# Designing a minibinder against phytanoyl-CoA dioxygenase

The target was phytanoyl-CoA dioxygenase from Myxococcia.

Target sequence: MKSDLPPLGTIFTLGDTITEEQRAFLNIWGYLHFRGVVKPDEVTRVLSELVRIEELWLSEGRTKINGVPIFWGRDVDGSRFIQRFPFTSEFSEDIRTLVRSERFEPIRQMIGDDIRVGDAEKDGVVINRYKNVPGSVYPRLGWHTDGLRDLFYGRMPQPMLNVGVHFNEVSRADGGLRLIPGSQNQDFWRMAFAKPYFVWHREDPREICVETQPGDVTIHDGRLWHRVARSQNLGNASLRHSMYVPYLKGPYEPKTDWTPTPGYHHLGRVLRAVRMANPRVWPAHIRSLRR

Starting binder: MKHIKKILELAWQIIFVTVQMVLILKYMKEARKERREEREESGDDSDDEEEEEEEDEKMYKLVYRGTEKLKEMLFEELIEVIKEMLKE

In silico complex, binder last:
């Protein structure tokens, strides 16, 4: 079966249906990579909407949306700069229309007929915008799965897919997504304790680098081990820009501004506070230029 | 009974956080060992590596303190649930 699959790193075309080859690839390796799914004008519209959303949230003094923190960093000129926008489709019809586009229906149906677009749940439609400058947060993110909440509450994670739309070219030197193909096939104990979440940055011999172009779509199983590698670039040249949407099964748990911050966020707050205090925002070759 | 279920859930959460903390400290210990071995093999200038070790130590100390705070909060909640059960 594995010998009949295309090699790791293969980039597929998304058609009207998911092929048997693509289903087998996802089932065995836990991810898929499609190219040309989102058109350049659609990317431009999303980016324009983020400018408006950022101005809105700054003017309102927002620190979180629906209980989920906004991640603030700095732009190249030192001004405030949002690095992580949660629940973006609630603030933009263009983003909502893209996320709910019929082109994604074959993907949504891959893990069952009752799978939904989780744009009102968890962190909603998350858009990340990273630049490697002084004051940026999370220059890297260690190994993790998307099942931490369920594990903290003593539950095996429900089937889910994390669907990423990529807005710019990201090569290996730009850092970004690394994943361990096949690691989604693990039991509860291995998923909970095989690695410390978020702080284990060591390269794994099994990892692959996902290099993207604007308009690419990536899919990974929520149980898949993955990390975000540090960029070797600086300033505007270091931009990584993507959108992630969870496809969920199980009880519907929508969030509102009245939703309390979940208990597992205390662990996340600790890890975030540590990273904000870490002067390693800069690549290793410039760490001698300490702030 | 609902109190017993909550108690078991909180006990698990405390165990989960505790094991995560142990793994973080183990990772930190392993990382320090690897940097020491790399210094010895390369003969590299230790000034940059010494500063890196101090920053790593600061980071892990913050993670340790925050994890202990979370564990304390979970334990306090556990005690409150036990008190509510005993009022019955």
């Amino acid at each position: 079966m594995k010998s009949d699959l295309p090699p790791l790193g293969t980039i597929f075309t998304l058609g009207d249906t998911i092929t048997e080859e693509q289903r087998a690839f996802l089932n065995i390796w836990g991810y898929l990579h499609f190219r040309g799914v989102v058109k350049p004008d659609e990317v431009t519209r999303v980016l324009s909407e983020l400018v408006r959303i950022e101005e809105l949230w700054l003017s309102e003094g927002r620190t979180k949306i629906n209980g989920v923190p906004i991640f603030w960093g700095r732009d190249v000129d030192g001004s405030r700069f949002i690095q992580r926008f949660p629940f973006t489709s609630e603030f933009s019809e263009d983003i909502r229309t893209l996320v709910r586009s019929e082109r994604f229906e074959p993907i949504r149906q891959m893990i069952g007929d009752d799978i939904r677009v989780g744009d009102a749940e968890k962190d909603g439609v998350v858009i990340n915008r990273y630049k490697n400058v002084p004051g940026s947060v999370y220059p890297r993110l260690g190994w993790h799965t998307d099942g931490l909440r369920d594990l903290f509450y003593g539950r095996m994670p429900q089937p889910m897919l994390n669907v990423g739309v990529h807005f710019n070219e990201v090569s290996r030197a730009d850092g970004g997504l690394r994943l361990i193909p096949g690691s989604q096939n693990q039991d509860f104990w291995r998923m909970a304790f095989a690695k410390p979440y978020f702080v284990w940055h060591r390269e794994d011999p099994r990892e692959i680098c996902v290099e993207t172009q604007p308009g690419d779509v990536t899919i990974h199983d929520g149980r898949l081990w993955h990390r975000v590698a540090r960029s070797q670039n600086l300033g505007n040249a270091s931009l990584r820009h993507s959108m992630y949407v969870p496809y969920l099964k199980g009880p519907y748990e929508p969030k509102t501004d009245w939703t309390p911050t979940p208990g597992y966020h205390h662990l996340g707050r600790v890890l975030r506070a540590v990273r904000m205090a870490n002067p390693r925002v800069w690549p290793a070759h410039i760490r001698s230029l300490r702030r | 009974m609902k109190h017993i279920k909550k108690i078991l859930e909180l006990a698990w959460q405390i165990i989960f956080v505790t094991v995560q903390m142990v793994l973080i400290l183990k990772y930190m210990k392993e990382a320090r060992k690897e940097r020491r071995e790399e210094r010895e093999e390369s003969g590299d200038d230790s000034d940059d590596e010494e500063e890196e070790e101090e920053e790593d130590e600061k980071m892990y100390k913050l993670v340790y303190r925050g994890t202990e705070k979370l564990k304390e909060m979970l334990f306090e909640e556990l005690i409150e649930v036990i008190k509510e059960m005993l009022k019955e």

All structures and binding effects here were predicted, not measured, and may be mistaken.

## The surface around target F152 and F193, and outlying binder positions

Round 1 changed the binder from V to I at position 19, V to L at 63 and L to I at 74. The old residues touched target F193, V270/L271/V274 and F152, respectively. The set was predicted to be harmless, and the starting sequence remained the working design. Binder I19 and I74 kept their partners, while L63 retained only target V274. Similar hydrophobic side chains seemed interchangeable here.

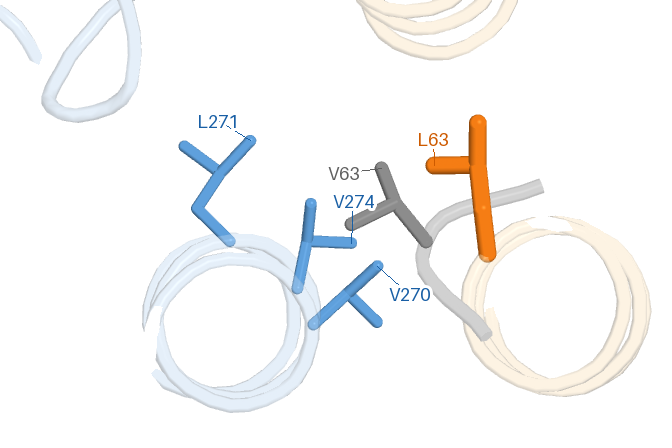
V to L at binder position 63, with the old side chain gray, the new one orange and target V270, L271 and V274 blue. Each close-up shows one of several predicted models, with close polar atoms joined by dashes; a bond that most other predictions lack is treated as absent in the text.

Round 2 combined W to I at position 12, L to Y at 23 and E to Q at 55. Binder W12 hydrogen-bonded to the target backbone at L151 and F152 and lay against G154, F188, W189 and F193. Binder L23 touched target F193 and P196, and binder E55 grazed target R280. Predicted affinity decreased sharply. No reliable complex emerged, perhaps because isoleucine lacks tryptophan's broad ring and hydrogen-bond donor.

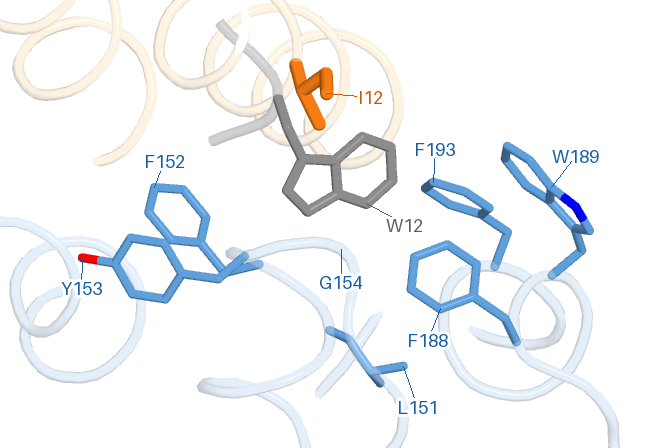
W to I at position 12, beside target L151, F152, W189 and F193.

Round 3 tried E to K at position 40 and D to E at 45, both without a lasting target contact. Predicted affinity was essentially unchanged, and neither was kept. The replacements found no partners either, which probably explained why a charge reversal was tolerated.

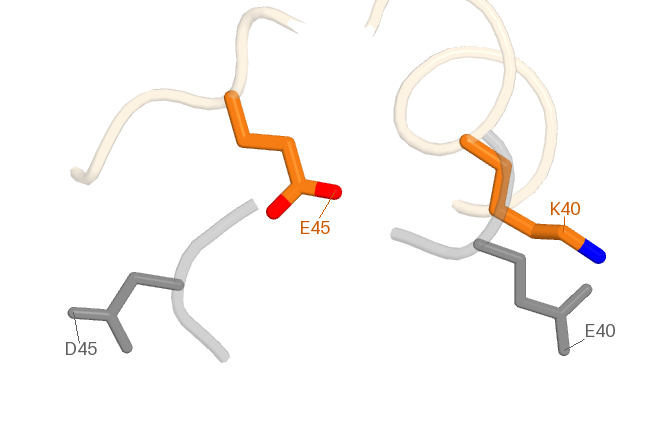
E to K at position 40 and D to E at 45, with no target residue near enough to draw.

Round 4 introduced Q to K at position 13, F to Y at 16 and D to N at 56. Binder Q13 rested on target F152 and Y153, binder F16 nestled among target L148, L151, F152, A192 and F193, and binder D56 had no steady partner. The combination was predicted to be very harmful. Those contacts survived, but the binder shifted. An added charge or hydroxyl may have suited this nonpolar patch poorly.

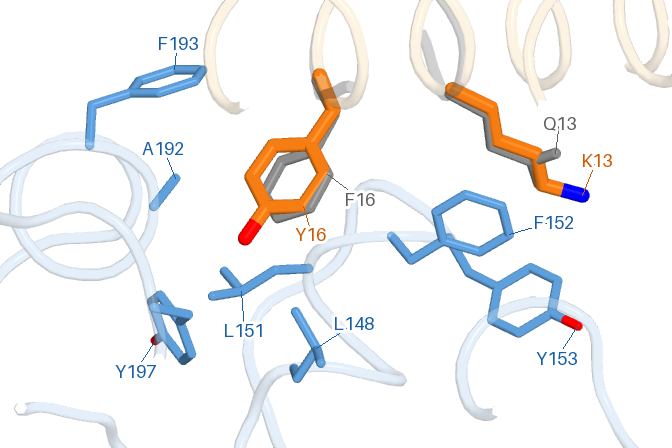
F to Y at position 16 and Q to K at 13, near target L148, F152, Y153 and F193.

Round 5 made T to D at position 18 and D to E at 48, where neither original residue steadily touched the target. Predicted affinity increased, and both mutations entered the working design. The binder repositioned, with its E48 reaching target W282, its E30 meeting W200 and its M59 meeting V199. Glutamate's extra length may have helped, although binder D18, despite lacking a partner, could also have contributed.

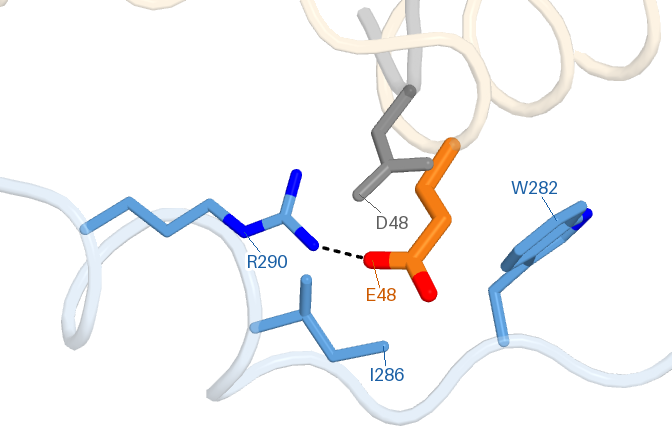
D to E at position 48 near target W282, I286 and R290, with the old binder overlaid on the new pose.

## The target's 194–202 loop and neighboring helices

Round 6 paired V to M at position 19 with Y to I at 27. Binder V19 touched target F193, while binder Y27 lay against target P196 and W200 and hydrogen-bonded to the A194 backbone. The pair was predicted to be harmless but was not adopted. Both replacements kept their nonpolar contacts, suggesting that the tyrosine's hydrogen bond was dispensable.

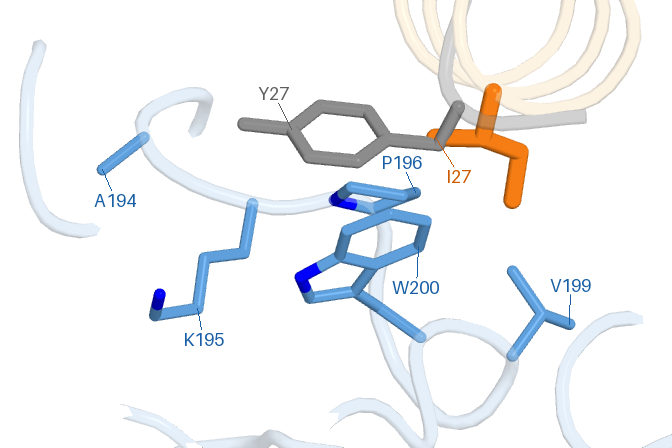
Y to I at position 27, beside target A194, P196 and W200.

Round 7 tested F to N at position 16, V to I at 19 and L to I at 23, all residues that touched target F193. A large decrease in predicted affinity followed, and the binder could not be placed reliably. Since binder I19 had been tolerated earlier, suspicion fell on the other mutations, especially the small, polar asparagine facing a hydrophobic patch.

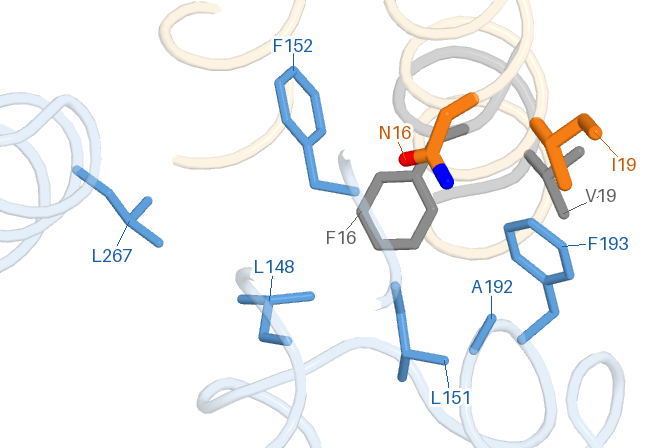
F to N at position 16 and V to I at 19, near target L148, F152 and F193.

Round 8 brought L to R at position 23, which touched target F193 and P196, and E to G at 52, which brushed target W282. These were predicted to be strongly harmful. Binder R23 added hydrogen bonds to the target backbone at F193 and A194, but the pose moved and binder Y27 lost its own bond. Arginine may have displaced the tyrosine, or glycine may have weakened the binder's second helix.

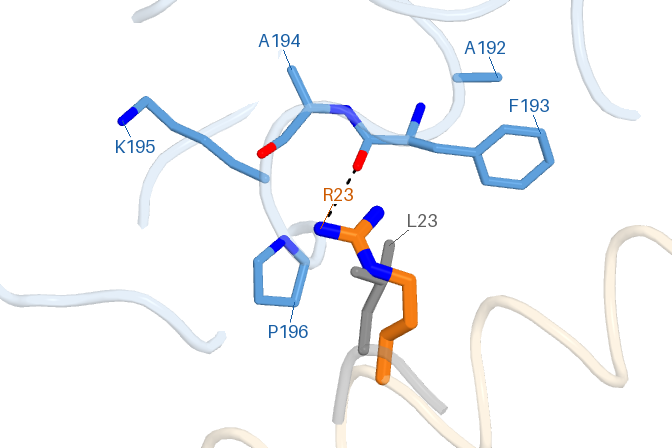
L to R at position 23, beside target F193, A194 and P196.

Round 9 joined W to I at position 12, amid the target's aromatic cluster, with V to L at 63, then touching target V199 and L271. Predicted affinity decreased steeply, leaving no credible pose. Because binder L63 had been tolerated in round 1, losing the tryptophan was the likely cause.

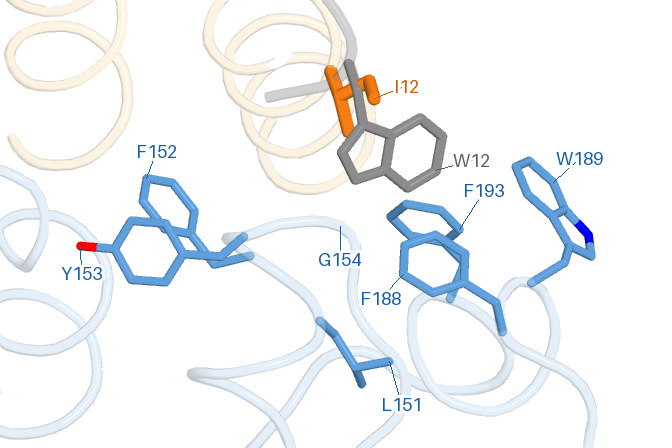
W to I at position 12, facing target F152, F188, W189 and F193.

Round 10 changed Y to E at position 60 and G to V at 66. Binder Y60 touched target V199 and hydrogen-bonded to its backbone, while binder G66 skimmed target V270. The pair was predicted to be harmful. Binder V66 settled against target V270, but binder E60 made no steady contact and the pose shifted. Losing the tyrosine's hold on the loop may have outweighed the added packing.

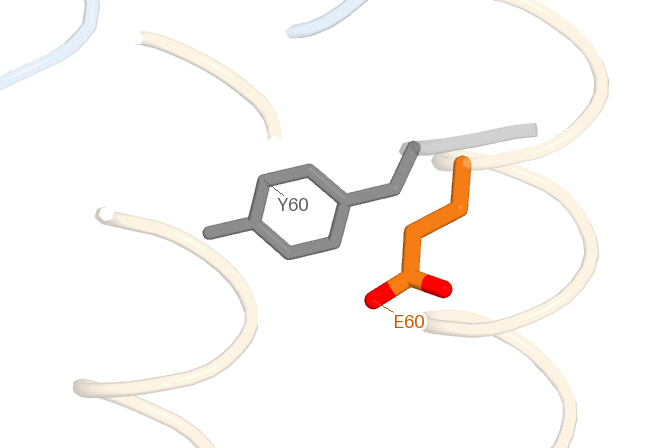
Y to E at position 60, with the old binder overlaid on the new pose and no target residue near enough to draw.

Round 11 combined Q to Y at position 13, E to D at 34 and S to Q at 42. Binder Q13 touched target F152 and Y153, binder E34 formed a salt bridge with target R202, and binder S42 had no stable partner. Predicted affinity decreased greatly. The replacements kept those partners, but the binder moved, and its W12 and Q20 lost hydrogen bonds to target L151 and Y197. The bulky tyrosine may have nudged the helix aside.

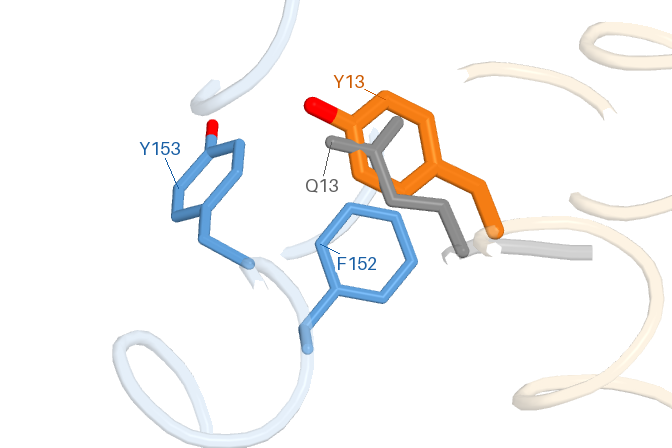
Q to Y at position 13, against target F152 and Y153.

Round 12 tried Y to V at position 27, E to N at 34 and L to Y at 70. The originals contacted target A194/P196/W200, R202 and L267, respectively. Predicted affinity held about level, and the working design stayed unchanged. Binder V27 kept the packing without the hydrogen bond, and binder N34 lost the salt bridge. Binder Y70 possibly compensated by touching target F152, H266 and L267 and hydrogen-bonding to the G263 backbone.

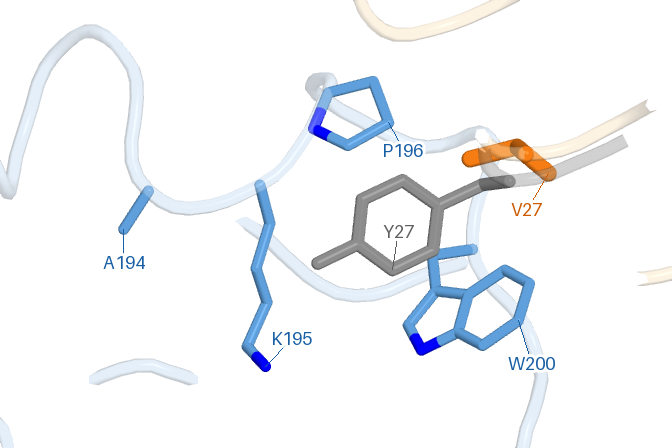
Y to V at position 27, near target A194, P196 and W200.

## The binder's first helix opposite target F152

Round 13 made F to M at position 16, V to W at 17 and E to D at 49. Binder F16 occupied the hydrophobic patch, binder V17 grazed target F152, and binder E49 had no lasting contact. The mutations were predicted to be severely harmful. No dependable pose remained, possibly because methionine could not replace the flat ring or tryptophan crowded the site.

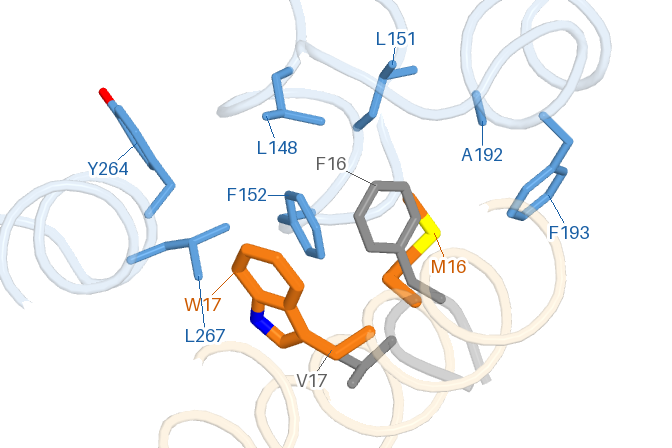
F to M at position 16 and V to W at 17, near target F152, F193 and L267.

Round 14 introduced Q to F at position 13, beside target F152 and Y153, and Q to L at 20, which hydrogen-bonded to the target backbone at A192 and Y197. Predicted affinity decreased markedly, and no convincing complex formed. Leucine cannot make glutamine's side-chain hydrogen bonds, though the ring at position 13 may have shared the blame.

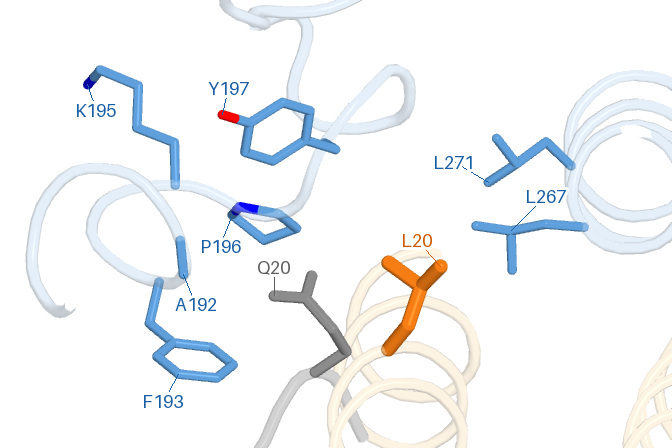
Q to L at position 20, near target A192, P196 and Y197.

## The surface around target W200, R269 and V274

Round 15 combined E to M at position 30, E to A at 49 and G to E at 66. Binder E30 touched target W200, binder E49 had no steady partner, and binder G66 brushed target V270. The set was predicted to be helpful and joined the working design. Binder M30 lay against target W200, binder A49 stayed free, and binder E66 touched target V270 and formed a salt bridge with R269. Charge pairing, nonpolar packing and alanine's preference for helices could each have contributed.

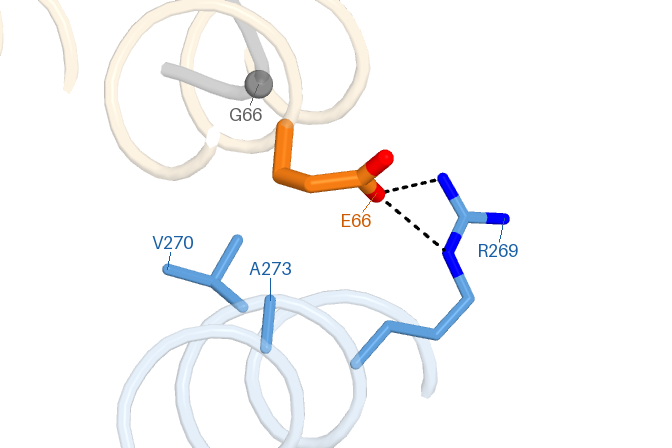
G to E at position 66, beside target R269, V270 and A273.

Round 16 paired V to I at position 19, on target F193, with M to Q at 59, on target V199. Predicted affinity hardly changed, and neither was retained. Both kept their partners, and binder Q59 also reached target A277 and hydrogen-bonded to H201. The loss of binder Q20's bond to target Y197 may have offset that gain.

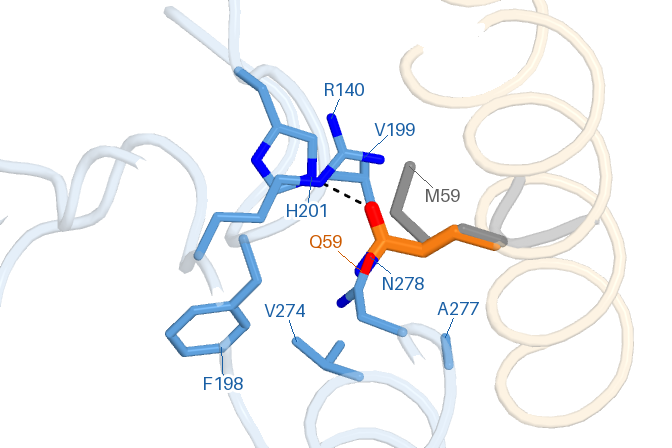
M to Q at position 59, near target V199, H201 and A277.

Round 17 changed I to L at position 14 and M to L at 28, neither in steady contact with the target. The pair was predicted to be highly harmful. The leucines found no partners either, so their contacts did not explain the result. The binder shifted and its Y27 lost target A194 and P196, perhaps through altered packing between the binder's helices.

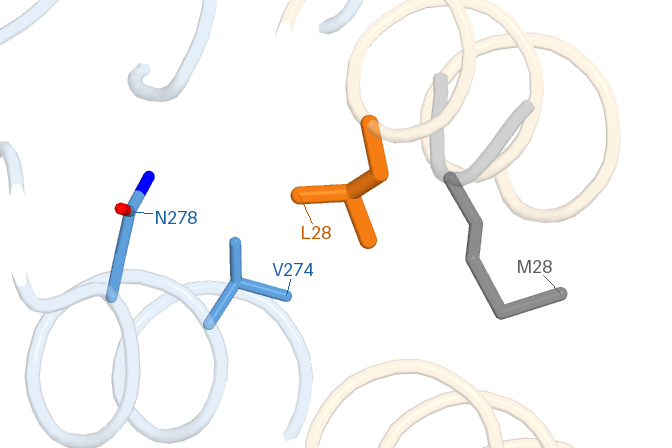
M to L at position 28 near target V274 and N278, with the old binder overlaid on the new pose.

## The whole interface

The best design by predicted affinity came from round 15 and differed from the start by carrying D18, M30, E48, A49 and E66.

Final binder: MKHIKKILELAWQIIFVDVQMVLILKYMKMARKERREEREESGDDSDEAEEEEEEDEKMYKLVYRETEKLKEMLFEELIEVIKEMLKE

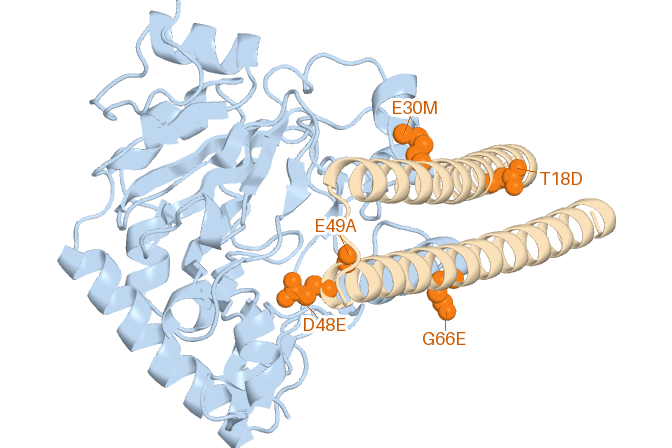
The final complex, with the target pale blue, the binder pale orange and side chains that differ from the start as orange spheres.

The predictions favored binder W12 and F16 against the hydrophobic surface around target F152 and F193, supported by binder Q13, L23 and the backbone-binding Q20 and Y60. The gains came with sets that placed methionine against target W200 and glutamates beside target W282 and R269, although no mutation was tested alone. Binder positions 19, 27, 63, 70 and 74 accepted other largely hydrophobic side chains, while 34 tolerated asparagine and 59 glutamine.

The predictions disfavored sets that replaced binder W12 or F16, put a ring or positive charge at 13, replaced L23, or removed the hydrogen-bonding groups at 20 or 60. They also favored leaving binder I14 and M28 alone, even though neither steadily touched the target.